# Binding the toxin CcdB: a trial-by-trial study of a minibinder

The target is the toxin CcdB from Sphingopyxis.

Target sequence: MAQLDVFRTDEGEYLLDFQSDTLDHYNTRFVIPLVSPDHGPKLAERLNPVFAIDDEPMALYTQFALTVPVADLKYFVTSLSDQHYLVMSALDMLISGY

Starting minibinder sequence: SDEAKRARAQAFREKAQAILKEKNPDVLKVLGLYNQAAQLAVALKDRKMYEEVKQATEDTIAKQGVDPNVANFHRTMLRLIAKGWN

Predicted structure:
């Protein structure tokens, strides 16, 4: 698995793996949930970018980042590495407020 | 340290309770604070605190008339946090 890979759990949750590739030896990953904007809180434009995942719009809920066991990252879905700038911009907003 | 984490979790819970006493509480902020307290509870291996925070989340959803989709979102976040018991 690599940074900015998107996984789906057995329960159908979509998680963006944000953990650095240099930290792959741990049994946990730092992840950010991806949820349909119709099924979550109101979006903030820069903080919660929307991506097409499995042909559905999915919002990145950056402020709800959490740690999960690697075992729960069951199914690779896609990579957001080609949209790295948008993901990093959301994290910058969370950390610095700009 | 575990003591610092416990103090932070208590601070999040107290802030959430204070917001709920306001005339027009920011309910989404309350649910976010409970999310943070739940994450700390799992990090502390404190199942009692986690269950108390989960109950407080459900009580808030019920009392404040939270939109069902937002309620399901926060329930999903609690389930994801609980994966940390592994």
């Amino acid at each position: 698995m690599a940074q900015l890979d998107v996984f789906r759990t057995d329960e159908g949750e979509y998680l963006l793996d944000f953990q650095s590739d240099t930290l792959d030896h741990y049994n946990t990953r730092f992840v950010i949930p991806l949820v349909s904007p119709d099924h979550g809180p109101k979006l903030a434009e820069r903080l919660n970018p929307v991506f097409a995942i499995d042909d559905e719009p999915m919002a990145l809920y950056t402020q709800f980042a959490l740690t999960v066991p690697v075992a729960d990252l069951k199914y690779f879905v896609t990579s957001l590495s080609d949209q790295h700038y948008l993901v990093m911009s959301a994290l910058d907003m969370l950390i610095s407020g700009y | 340290s575990d003591e610092a984490k416990r103090a932070r979790a208590q601070a999040f819970r107290e802030k959430a309770q204070a917001i709920l006493k306001e005339k027009n509480p920011d309910v989404l902020k309350v649910l976010g604070l409970y999310n943070q307290a739940a994450q700390l509870a799992v990090a502390l291996k404190d199942r009692k605190m986690y269950e108390e925070v989960k109950q407080a989340t459900e009580d808030t959803i019920a009392k404040q008339g939270v939109d069902p989709n937002v309620a399901n979102f926060h329930r999903t976040m609690l389930r994801l946090i609980a994966k940390g018991w592994n």

Structures and outcomes alike are computed: each effect is a structure prediction model's estimate of the interface, and no experiment has confirmed any of them.

## Trial 1: Arg8Leu and Trp85Phe

Q: Arg8 sits in the binder's helix 1 and Trp85 near the end of its helix 4. What happens to the prediction when the first becomes Leu and the second becomes Phe?

A: The double mutant is predicted to bind more tightly than the starting design, so both mutations enter the template. The contacts do not explain why. Neither Arg8 nor Trp85 has a lasting contact with the target, and neither do Leu8 and Phe85. Any benefit would have to be indirect, and the two mutations are not tested apart, so neither can claim the gain.

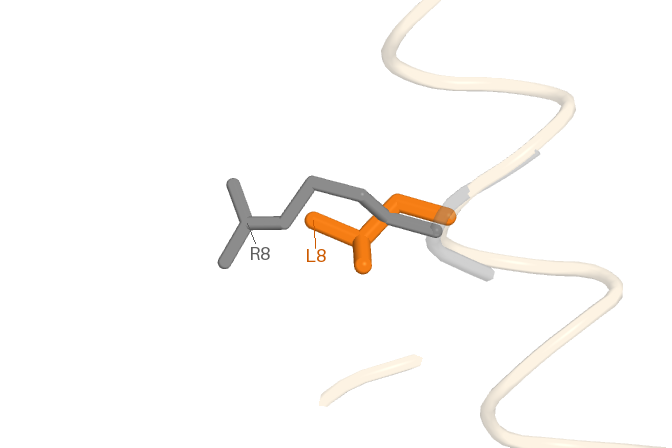
Close-up of Arg8Leu, with the old side chain in gray and the new one in orange; target residues would be blue, but none is close enough to be drawn. Each close-up shows one of several predicted models, with close polar atoms joined by dashes; only those that persist from model to model count as bonds in the text.

## Trial 2: Leu80Arg

Q: Leu80 is in the binder's helix 4. Can a long, positively charged Arg take its place?

A: Predicted affinity is far lower, and the template keeps Leu80. In the template, Leu80 rests against the target's Glu13 and Leu15. With Arg80, the model no longer places the binder on the target with confidence, so there are no new contacts to interpret. A likely reason is that a charged side chain gives up the nonpolar contact Leu makes with Leu15, and the nearby negative charge of Glu13 does not make up for it.

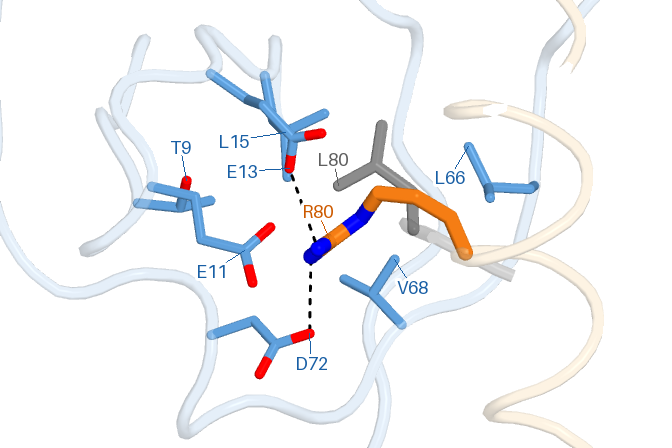
Close-up of Leu80Arg, with the target's Thr9, Glu11, Glu13, Leu15, Leu66, Val68 and Asp72 drawn.

## Trial 3: Met77Leu and Ile81Trp

Q: Both residues are in the binder's helix 4. One mutation swaps a flexible nonpolar side chain for a branched one, and the other replaces Ile with the much larger Trp. How does the pair fare?

A: This pair ranks far lower than the template, which stays unchanged. Before the mutations, Met77 lies against the target's Pro33 and Phe64, while Ile81 only grazes Leu66. Afterwards the predicted complex is too uncertain for contacts to be read. The bulk of Trp81 may be hard to fit at a spot where Ile touched so lightly, but Met77Leu changes at the same time, and this trial cannot divide the blame.

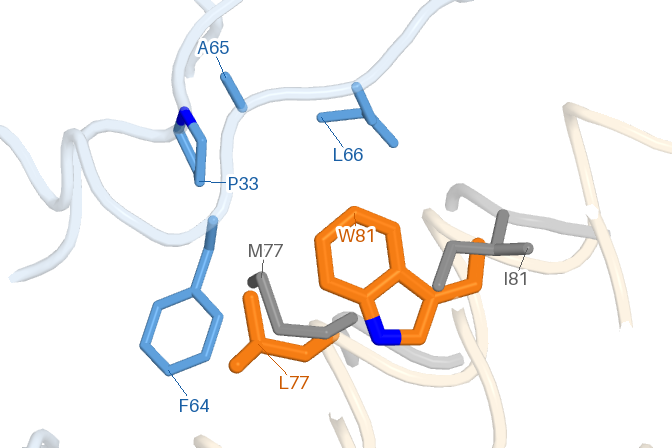
Close-up of Met77Leu and Ile81Trp, with the target's Pro33, Phe64, Ala65 and Leu66 drawn.

## Trial 4: Leu28Asp

Q: Leu28 belongs to the binder's helix 2. What follows from exchanging this nonpolar residue for a negatively charged one?

A: The mutant is superior to the template by the score, and Asp28 is carried forward. Leu28 has no lasting contact with the target, whereas Asp28 comes lightly into touch with the target's Pro41 and Lys42. Elsewhere, the binder's Val70 now rests against Pro41, and Leu80 gives up its contact with Leu15 while keeping Glu13. A plausible reading is that a polar side chain suits this edge of the interface better than a nonpolar one that finds no partner there.

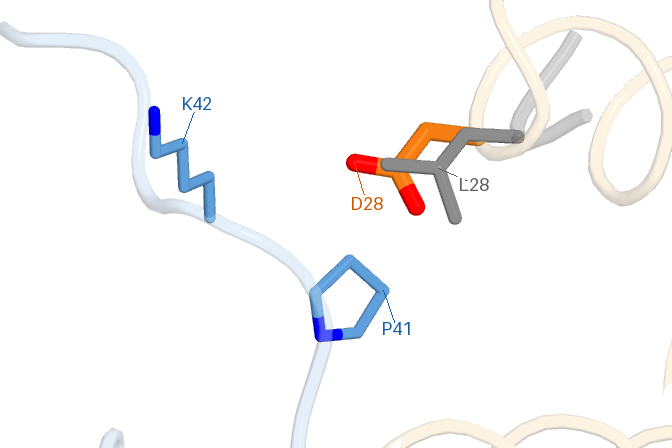
Close-up of Leu28Asp, with the target's Pro41 and Lys42 drawn.

## Trial 5: Ile61Met

Q: Ile61 lies in the binder's helix 3. Does it matter if another nonpolar side chain, the more flexible Met, stands there?

A: Hardly: the mutant and the template rank about level, and the template keeps Ile61. Neither Ile61 nor Met61 has a lasting contact with the target. The mutation keeps the side chain nonpolar and leaves the listed interface alone, which fits the lack of a clear effect.

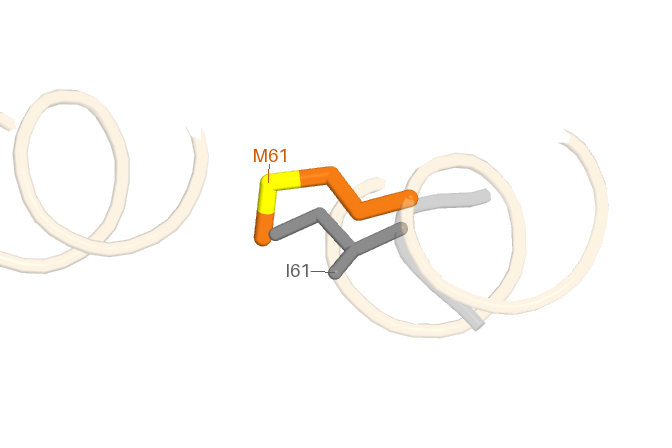
Close-up of Ile61Met; no target residue is close enough to be drawn.

## Trial 6: Gly32Ile and Phe73Asp

Q: Gly32, in the binder's helix 2, gains a branched nonpolar side chain, while Phe73, in helix 4, loses its aromatic ring for a negative charge. What does the model make of the pair?

A: The pair is predicted to bind far more weakly, and neither mutation is kept. In the template, Gly32 just brushes the target's Phe64, but Phe73 lies against five target residues: Val35, Gly40, Pro41, Tyr61 and Phe64. With both mutations, no reliable placement on the target remains. Putting a charge into such largely nonpolar surroundings is a likely cause of the loss. Even so, Gly32Ile is not tested alone, so its own effect stays unknown.

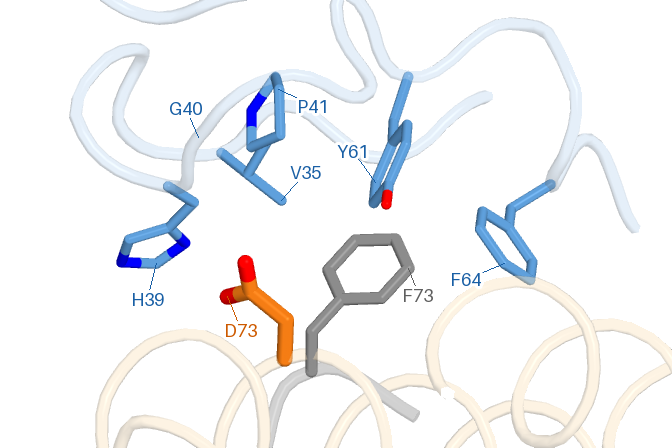
Close-up of Phe73Asp, with the target's Val35, His39, Gly40, Pro41, Tyr61 and Phe64 drawn.

## Trial 7: Leu80Gln and Lys83Asp

Q: Two neighbouring sites in the binder's helix 4 change together: Leu80 becomes polar, and Lys83 switches from positive to negative. Is the template improved?

A: No, predicted affinity is lower, though the drop is not among the largest, and the template stands. Leu80 rests against the target's Glu13; Gln80 has only loose contacts with Glu13, Leu15, Leu66 and Val68. Lys83 forms salt bridges with the target's Glu11 and Asp72 and touches Pro69, whereas Asp83 stays beside Pro69 and Asp72 but brings a like charge close to Asp72. The binder's Arg79 picks up a salt bridge with Glu11. Repulsion at Asp72 may contribute, but the trial does not separate it from the loss of Leu80.

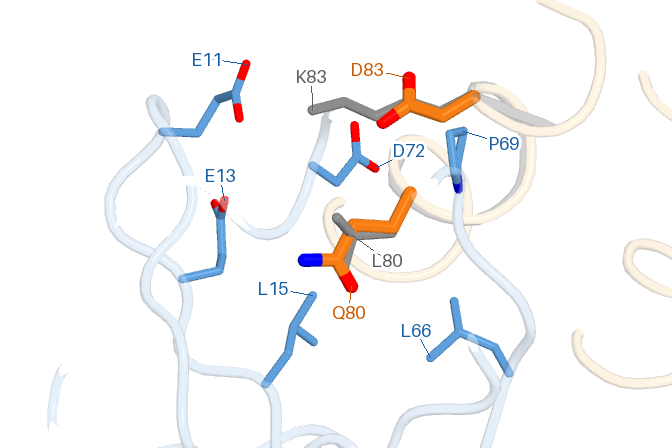
Close-up of Lys83Asp and Leu80Gln, with the target's Glu11, Glu13, Leu15, Leu66, Pro69 and Asp72 drawn.

## Trial 8: Gln55Ser

Q: Gln55 is in the binder's helix 3. What is the effect of trimming it to the smaller, still polar Ser?

A: There is no clear effect; the two designs are predicted to bind about equally well, and Gln55 stays in the template. Neither side chain has a lasting contact with the target. A small polar residue replacing a larger polar one away from the interface gives the prediction little reason to move.

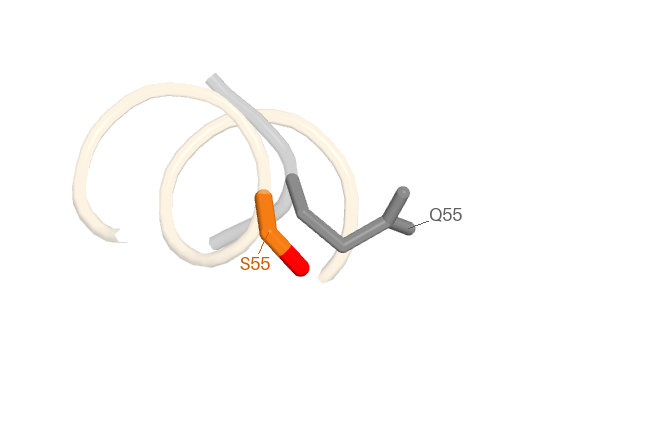
Close-up of Gln55Ser; no target residue is close enough to be drawn.

## Trial 9: Leu80Phe

Q: Leu80 in helix 4 is tried again, this time with a larger side chain that is still nonpolar. Does the aromatic ring help?

A: The mutant ranks far lower, and Leu80 remains. The contacts alone would not suggest this: Phe80 keeps the target's Glu13 and adds Thr9 and Leu66. The one listed loss is the salt bridge between the binder's Lys83 and the target's Glu11. Perhaps the ring is too bulky for this site, but the contacts do not settle the matter. The lesson is that more contacts need not mean a better prediction.

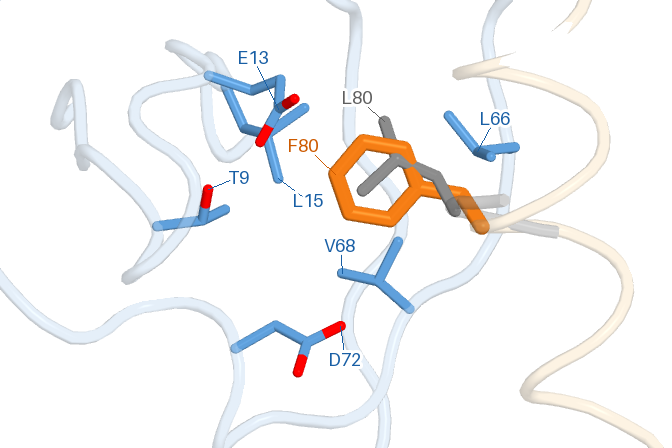
Close-up of Leu80Phe, with the target's Thr9, Glu13, Leu15, Leu66, Val68 and Asp72 drawn.

## Trial 10: Gln39Ser and Met77Leu

Q: Gln39, in the binder's helix 2, is shortened to Ser, while Met77, in helix 4, becomes Leu. Can the interface absorb both?

A: It cannot, according to the model: the pair is far inferior by the score, and the template is unchanged. The side chain of Gln39 hydrogen-bonds to the backbone of the target's Ala65 and lies against Leu66; Ser39 has no lasting contact with the target. Leu77 still meets Phe64 but loses Pro33. Ser is probably too short to replace what Gln39 does, yet the two mutations come together and their shares of the drop are unknown.

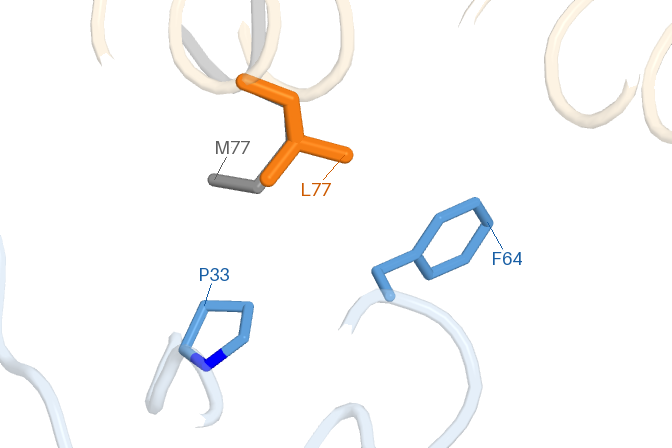
Close-up of Met77Leu, with the target's Pro33 and Phe64 drawn.

## Trial 11: Gln39Val and Phe73Tyr

Q: Here Gln39 in the binder's helix 2 becomes nonpolar, and Phe73 in helix 4 gains a hydroxyl group. What is the result?

A: The double mutant is predicted to bind far more weakly, so the template keeps Gln39 and Phe73. The model finds no dependable arrangement of the complex, and the new side chains' contacts cannot be judged. What is at stake is clear from the template: Gln39's hydrogen bond to the backbone of the target's Ala65, and Phe73's broad contact with Val35, Gly40, Pro41, Tyr61 and Phe64. Val cannot make a side-chain hydrogen bond, which may matter, but Phe73Tyr could also contribute.

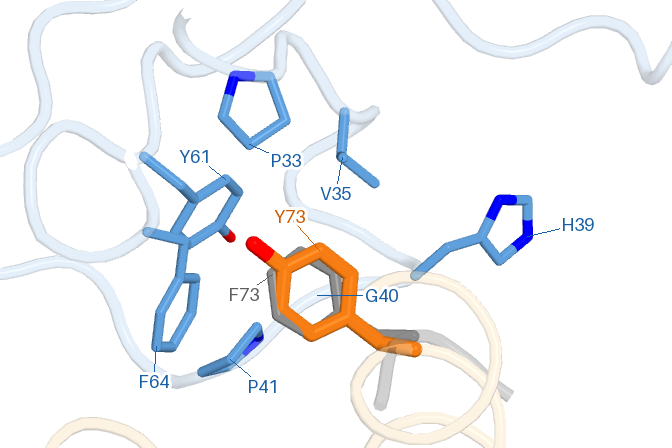
Close-up of Phe73Tyr, with the target's Pro33, Val35, His39, Gly40, Pro41, Tyr61 and Phe64 drawn.

## Trial 12: Gly32Trp and Asn69Lys

Q: Gly32, in the binder's helix 2, receives the largest aromatic side chain, and Asn69, in helix 4, becomes a positively charged Lys. How does the pair compare with the template?

A: It ranks far higher, and both mutations join the template. Gly32 only brushes the target's Phe64. Trp32 lies firmly against Gln63 and Phe64, and its side chain hydrogen-bonds to the backbone of Gln63. Asn69 gives up a hydrogen bond to the backbone of the target's Asp38, while Lys69 keeps the contact with His39. Since the visible gains are at position 32, a large aromatic side chain meeting Phe64 is a reasonable explanation, but no trial isolates it from Asn69Lys.

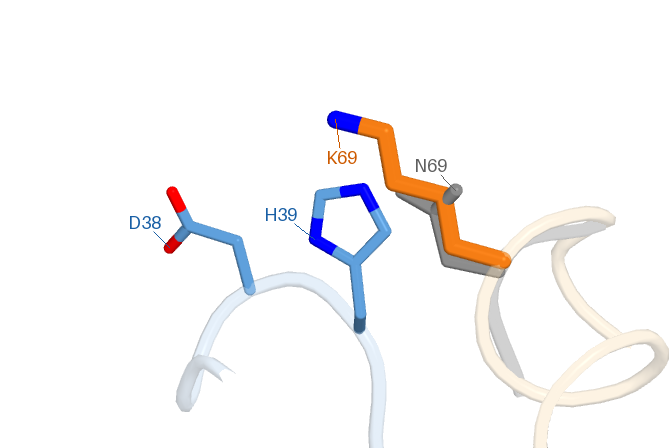
Close-up of Asn69Lys, with the target's Asp38 and His39 drawn.

## Trial 13: Gln36Phe and Leu80His

Q: Gln36, in the binder's helix 2, becomes aromatic, and Leu80, in helix 4, becomes a polar ring. Does this pair suit the new template?

A: Predicted affinity falls far below the template's, and the pair is dropped. Gln36 has a light touch on the target's Gln63, which Phe36 loses. His80 gains a hydrogen bond to Glu13 and contacts with Leu66 and Val68, but the binder's Met77 loses Phe64 and its Lys83 loses the salt bridge with Glu11. The new contacts at His80 evidently do not rescue the prediction. Which mutation does more harm is left open.

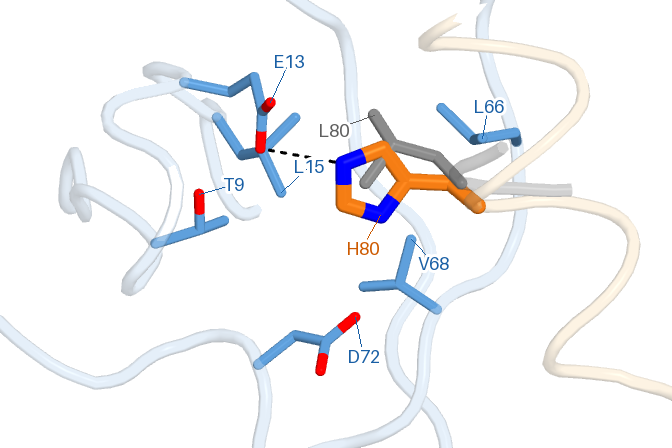
Close-up of Leu80His, with the target's Thr9, Glu13, Leu15, Leu66, Val68 and Asp72 drawn.

## Trial 14: Asp28Thr and Val70Ile

Q: Asp28, in the binder's helix 2, is replaced by an uncharged polar residue, and Val70, in helix 4, by a slightly larger nonpolar one. Is either the charge or the smaller side chain essential?

A: Together the mutations leave the ranking about the same, and the template keeps Asp28 and Val70. Asp28 touches the target's Pro41 and hydrogen-bonds to the backbone of Lys42; Thr28 has no lasting contact. Val70 meets Pro41, while Ile70 meets Gly40 instead. Thr, like Asp, is polar, which may be enough at this edge, although a small loss at one site could be hidden by a small gain at the other.

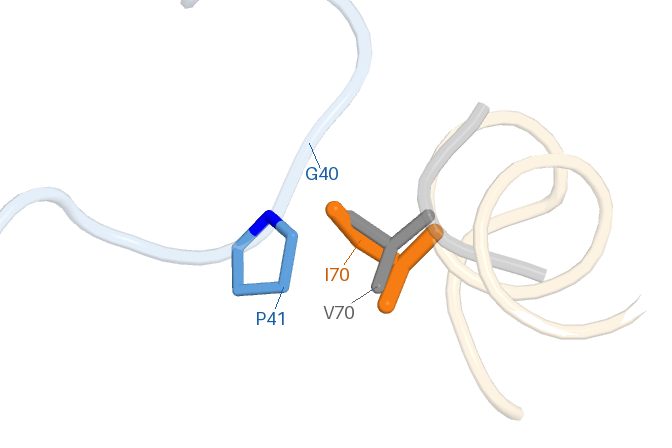
Close-up of Val70Ile, with the target's Gly40 and Pro41 drawn.

## Trial 15: Phe73Tyr

Q: Phe73Tyr now stands alone. What does a single added hydroxyl group do at this position in helix 4?

A: The mutant is inferior to the template by the score, a plain drop, and Phe73 stays. Tyr73 keeps all five of Phe73's target contacts: Val35, Gly40, Pro41, Tyr61 and Phe64. The listed loss is at the binder's Met77, which no longer touches Phe64. A polar hydroxyl may sit less comfortably than a plain ring in these mostly nonpolar surroundings.

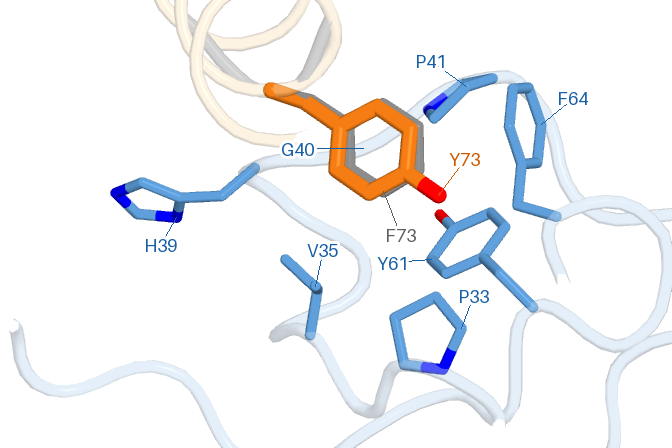
Close-up of Phe73Tyr, with the target's Pro33, Val35, His39, Gly40, Pro41, Tyr61 and Phe64 drawn.

## Trial 16: Gln55Lys

Q: Gln55 in helix 3 is revisited, now with a positive charge. Does the charge make itself felt?

A: Not noticeably: the mutant is predicted to bind about as well as the template, which keeps Gln55. Lys55, like Gln55, has no lasting contact with the target. With no partner within reach, the added charge has no evident role at the interface.

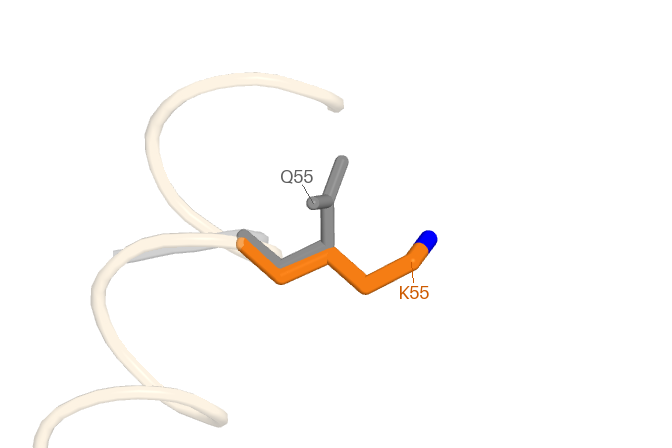
Close-up of Gln55Lys; no target residue is close enough to be drawn.

## Trial 17: Asn35Asp

Q: Asn35 is in the binder's helix 2. What if this neutral side chain becomes a negatively charged one of nearly the same size?

A: The ranking is about the same, and Asn35 remains in the template. Both Asn35 and Asp35 rest against the target's Phe64. The similar size of the two side chains probably lets the contact survive, and the new charge brings neither a listed partner nor a clear penalty.

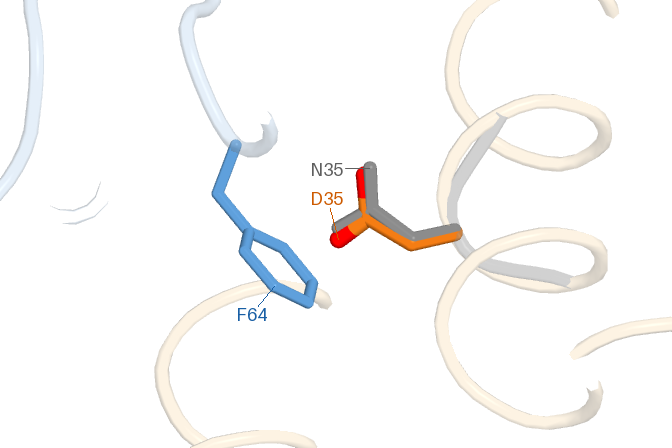
Close-up of Asn35Asp, with the target's Phe64 drawn.

## Trial 18: Asp28Glu and Lys83Arg

Q: Each mutation preserves charge: Asp28 in helix 2 becomes the longer Glu, and Lys83 in helix 4 becomes Arg. Does the exact side chain matter?

A: Little difference appears; the pair ranks level with the template, which is not changed. Glu28 still touches the target's Pro41 but loses the hydrogen bond to the backbone of Lys42. Arg83 keeps Pro69 and the salt bridge with Asp72 but loses the one with Glu11. Keeping the charge at both sites may be why so little changes, though opposing small effects cannot be excluded.

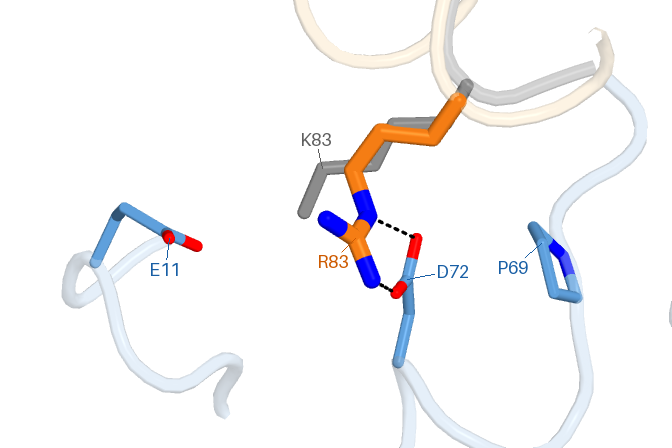
Close-up of Lys83Arg, with the target's Glu11, Pro69 and Asp72 drawn.

## Trial 19: Lys83Gln

Q: Lys83 in helix 4 now loses its charge altogether. How much do its salt bridges count for in the prediction?

A: Apparently not much: predicted affinity is about the same, and the template keeps Lys83. Lys83 has salt bridges with the target's Glu11 and Asp72 and touches Pro69 and Asp72, while Gln83 keeps only Pro69. Charge pairs at a protein surface often gain little, because water also stabilizes the separate charges, and that may be the case here.

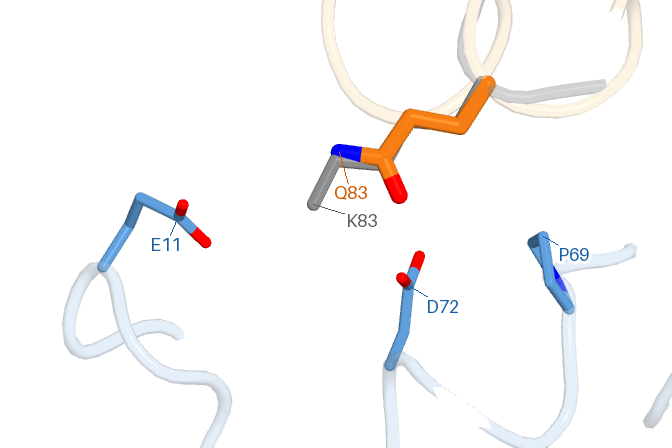
Close-up of Lys83Gln, with the target's Glu11, Pro69 and Asp72 drawn.

## The best design and what the target wants

The overall best design is the template as it stands after the last trial, carrying Arg8Leu, Trp85Phe, Leu28Asp, Gly32Trp and Asn69Lys. Its predicted affinity is far higher than that of the starting design.

Best minibinder sequence: SDEAKRALAQAFREKAQAILKEKNPDVDKVLWLYNQAAQLAVALKDRKMYEEVKQATEDTIAKQGVDPKVANFHRTMLRLIAKGFN

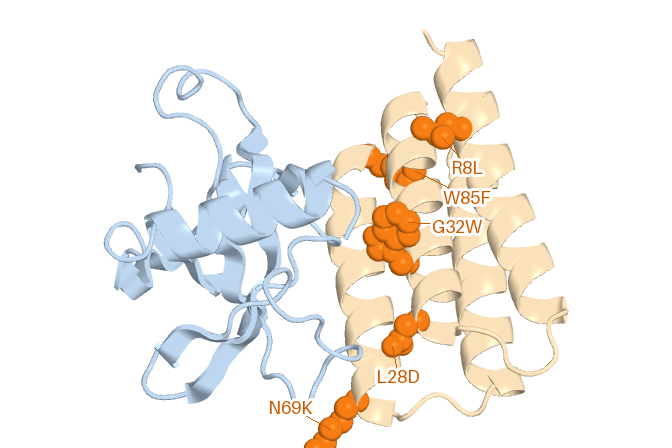
The whole final complex, with the target in pale blue, the binder in pale orange and the side chains that differ from the start as orange spheres.

The predictions favor a binder that covers the target's nonpolar patch around Pro33, Val35, Pro41, Tyr61 and Phe64. Phe73 is central to this. It calls for a plain aromatic ring: Tyr alone ranks lower, and Asp is part of a pair that fails badly. Trp32 adds a large aromatic surface against Gln63 and Phe64, and it arrives with the largest gain, though always together with Lys69.

Position 80 favors Leu. Arg and Phe each rank far lower on their own, and Gln and His appear only in losing pairs, so charge and extra bulk are both best avoided there. Met77 and Gln39 also deserve to be kept, with less certainty, because every mutation tested at either site comes with a second one. Gln39 offers a side-chain hydrogen bond to the backbone of Ala65 that neither Ser nor Val reproduces.

At the edges the demands are looser. Position 28 favors a polar side chain over Leu, with Asp, Glu and Thr ranking about alike, the last two tested in pairs. Position 83 accepts Lys, Arg or Gln, while Asp is a doubtful choice beside the target's Asp72. Position 35 takes Asn or Asp equally well. Positions 55 and 61, away from the target, have little influence in the mutations tried.

Finally, contacts are a guide and not a guarantee. Phe80 gains contacts and ranks far lower, Gln83 loses salt bridges and ranks the same, and the gain from Arg8Leu with Trp85Phe has no visible cause at the interface.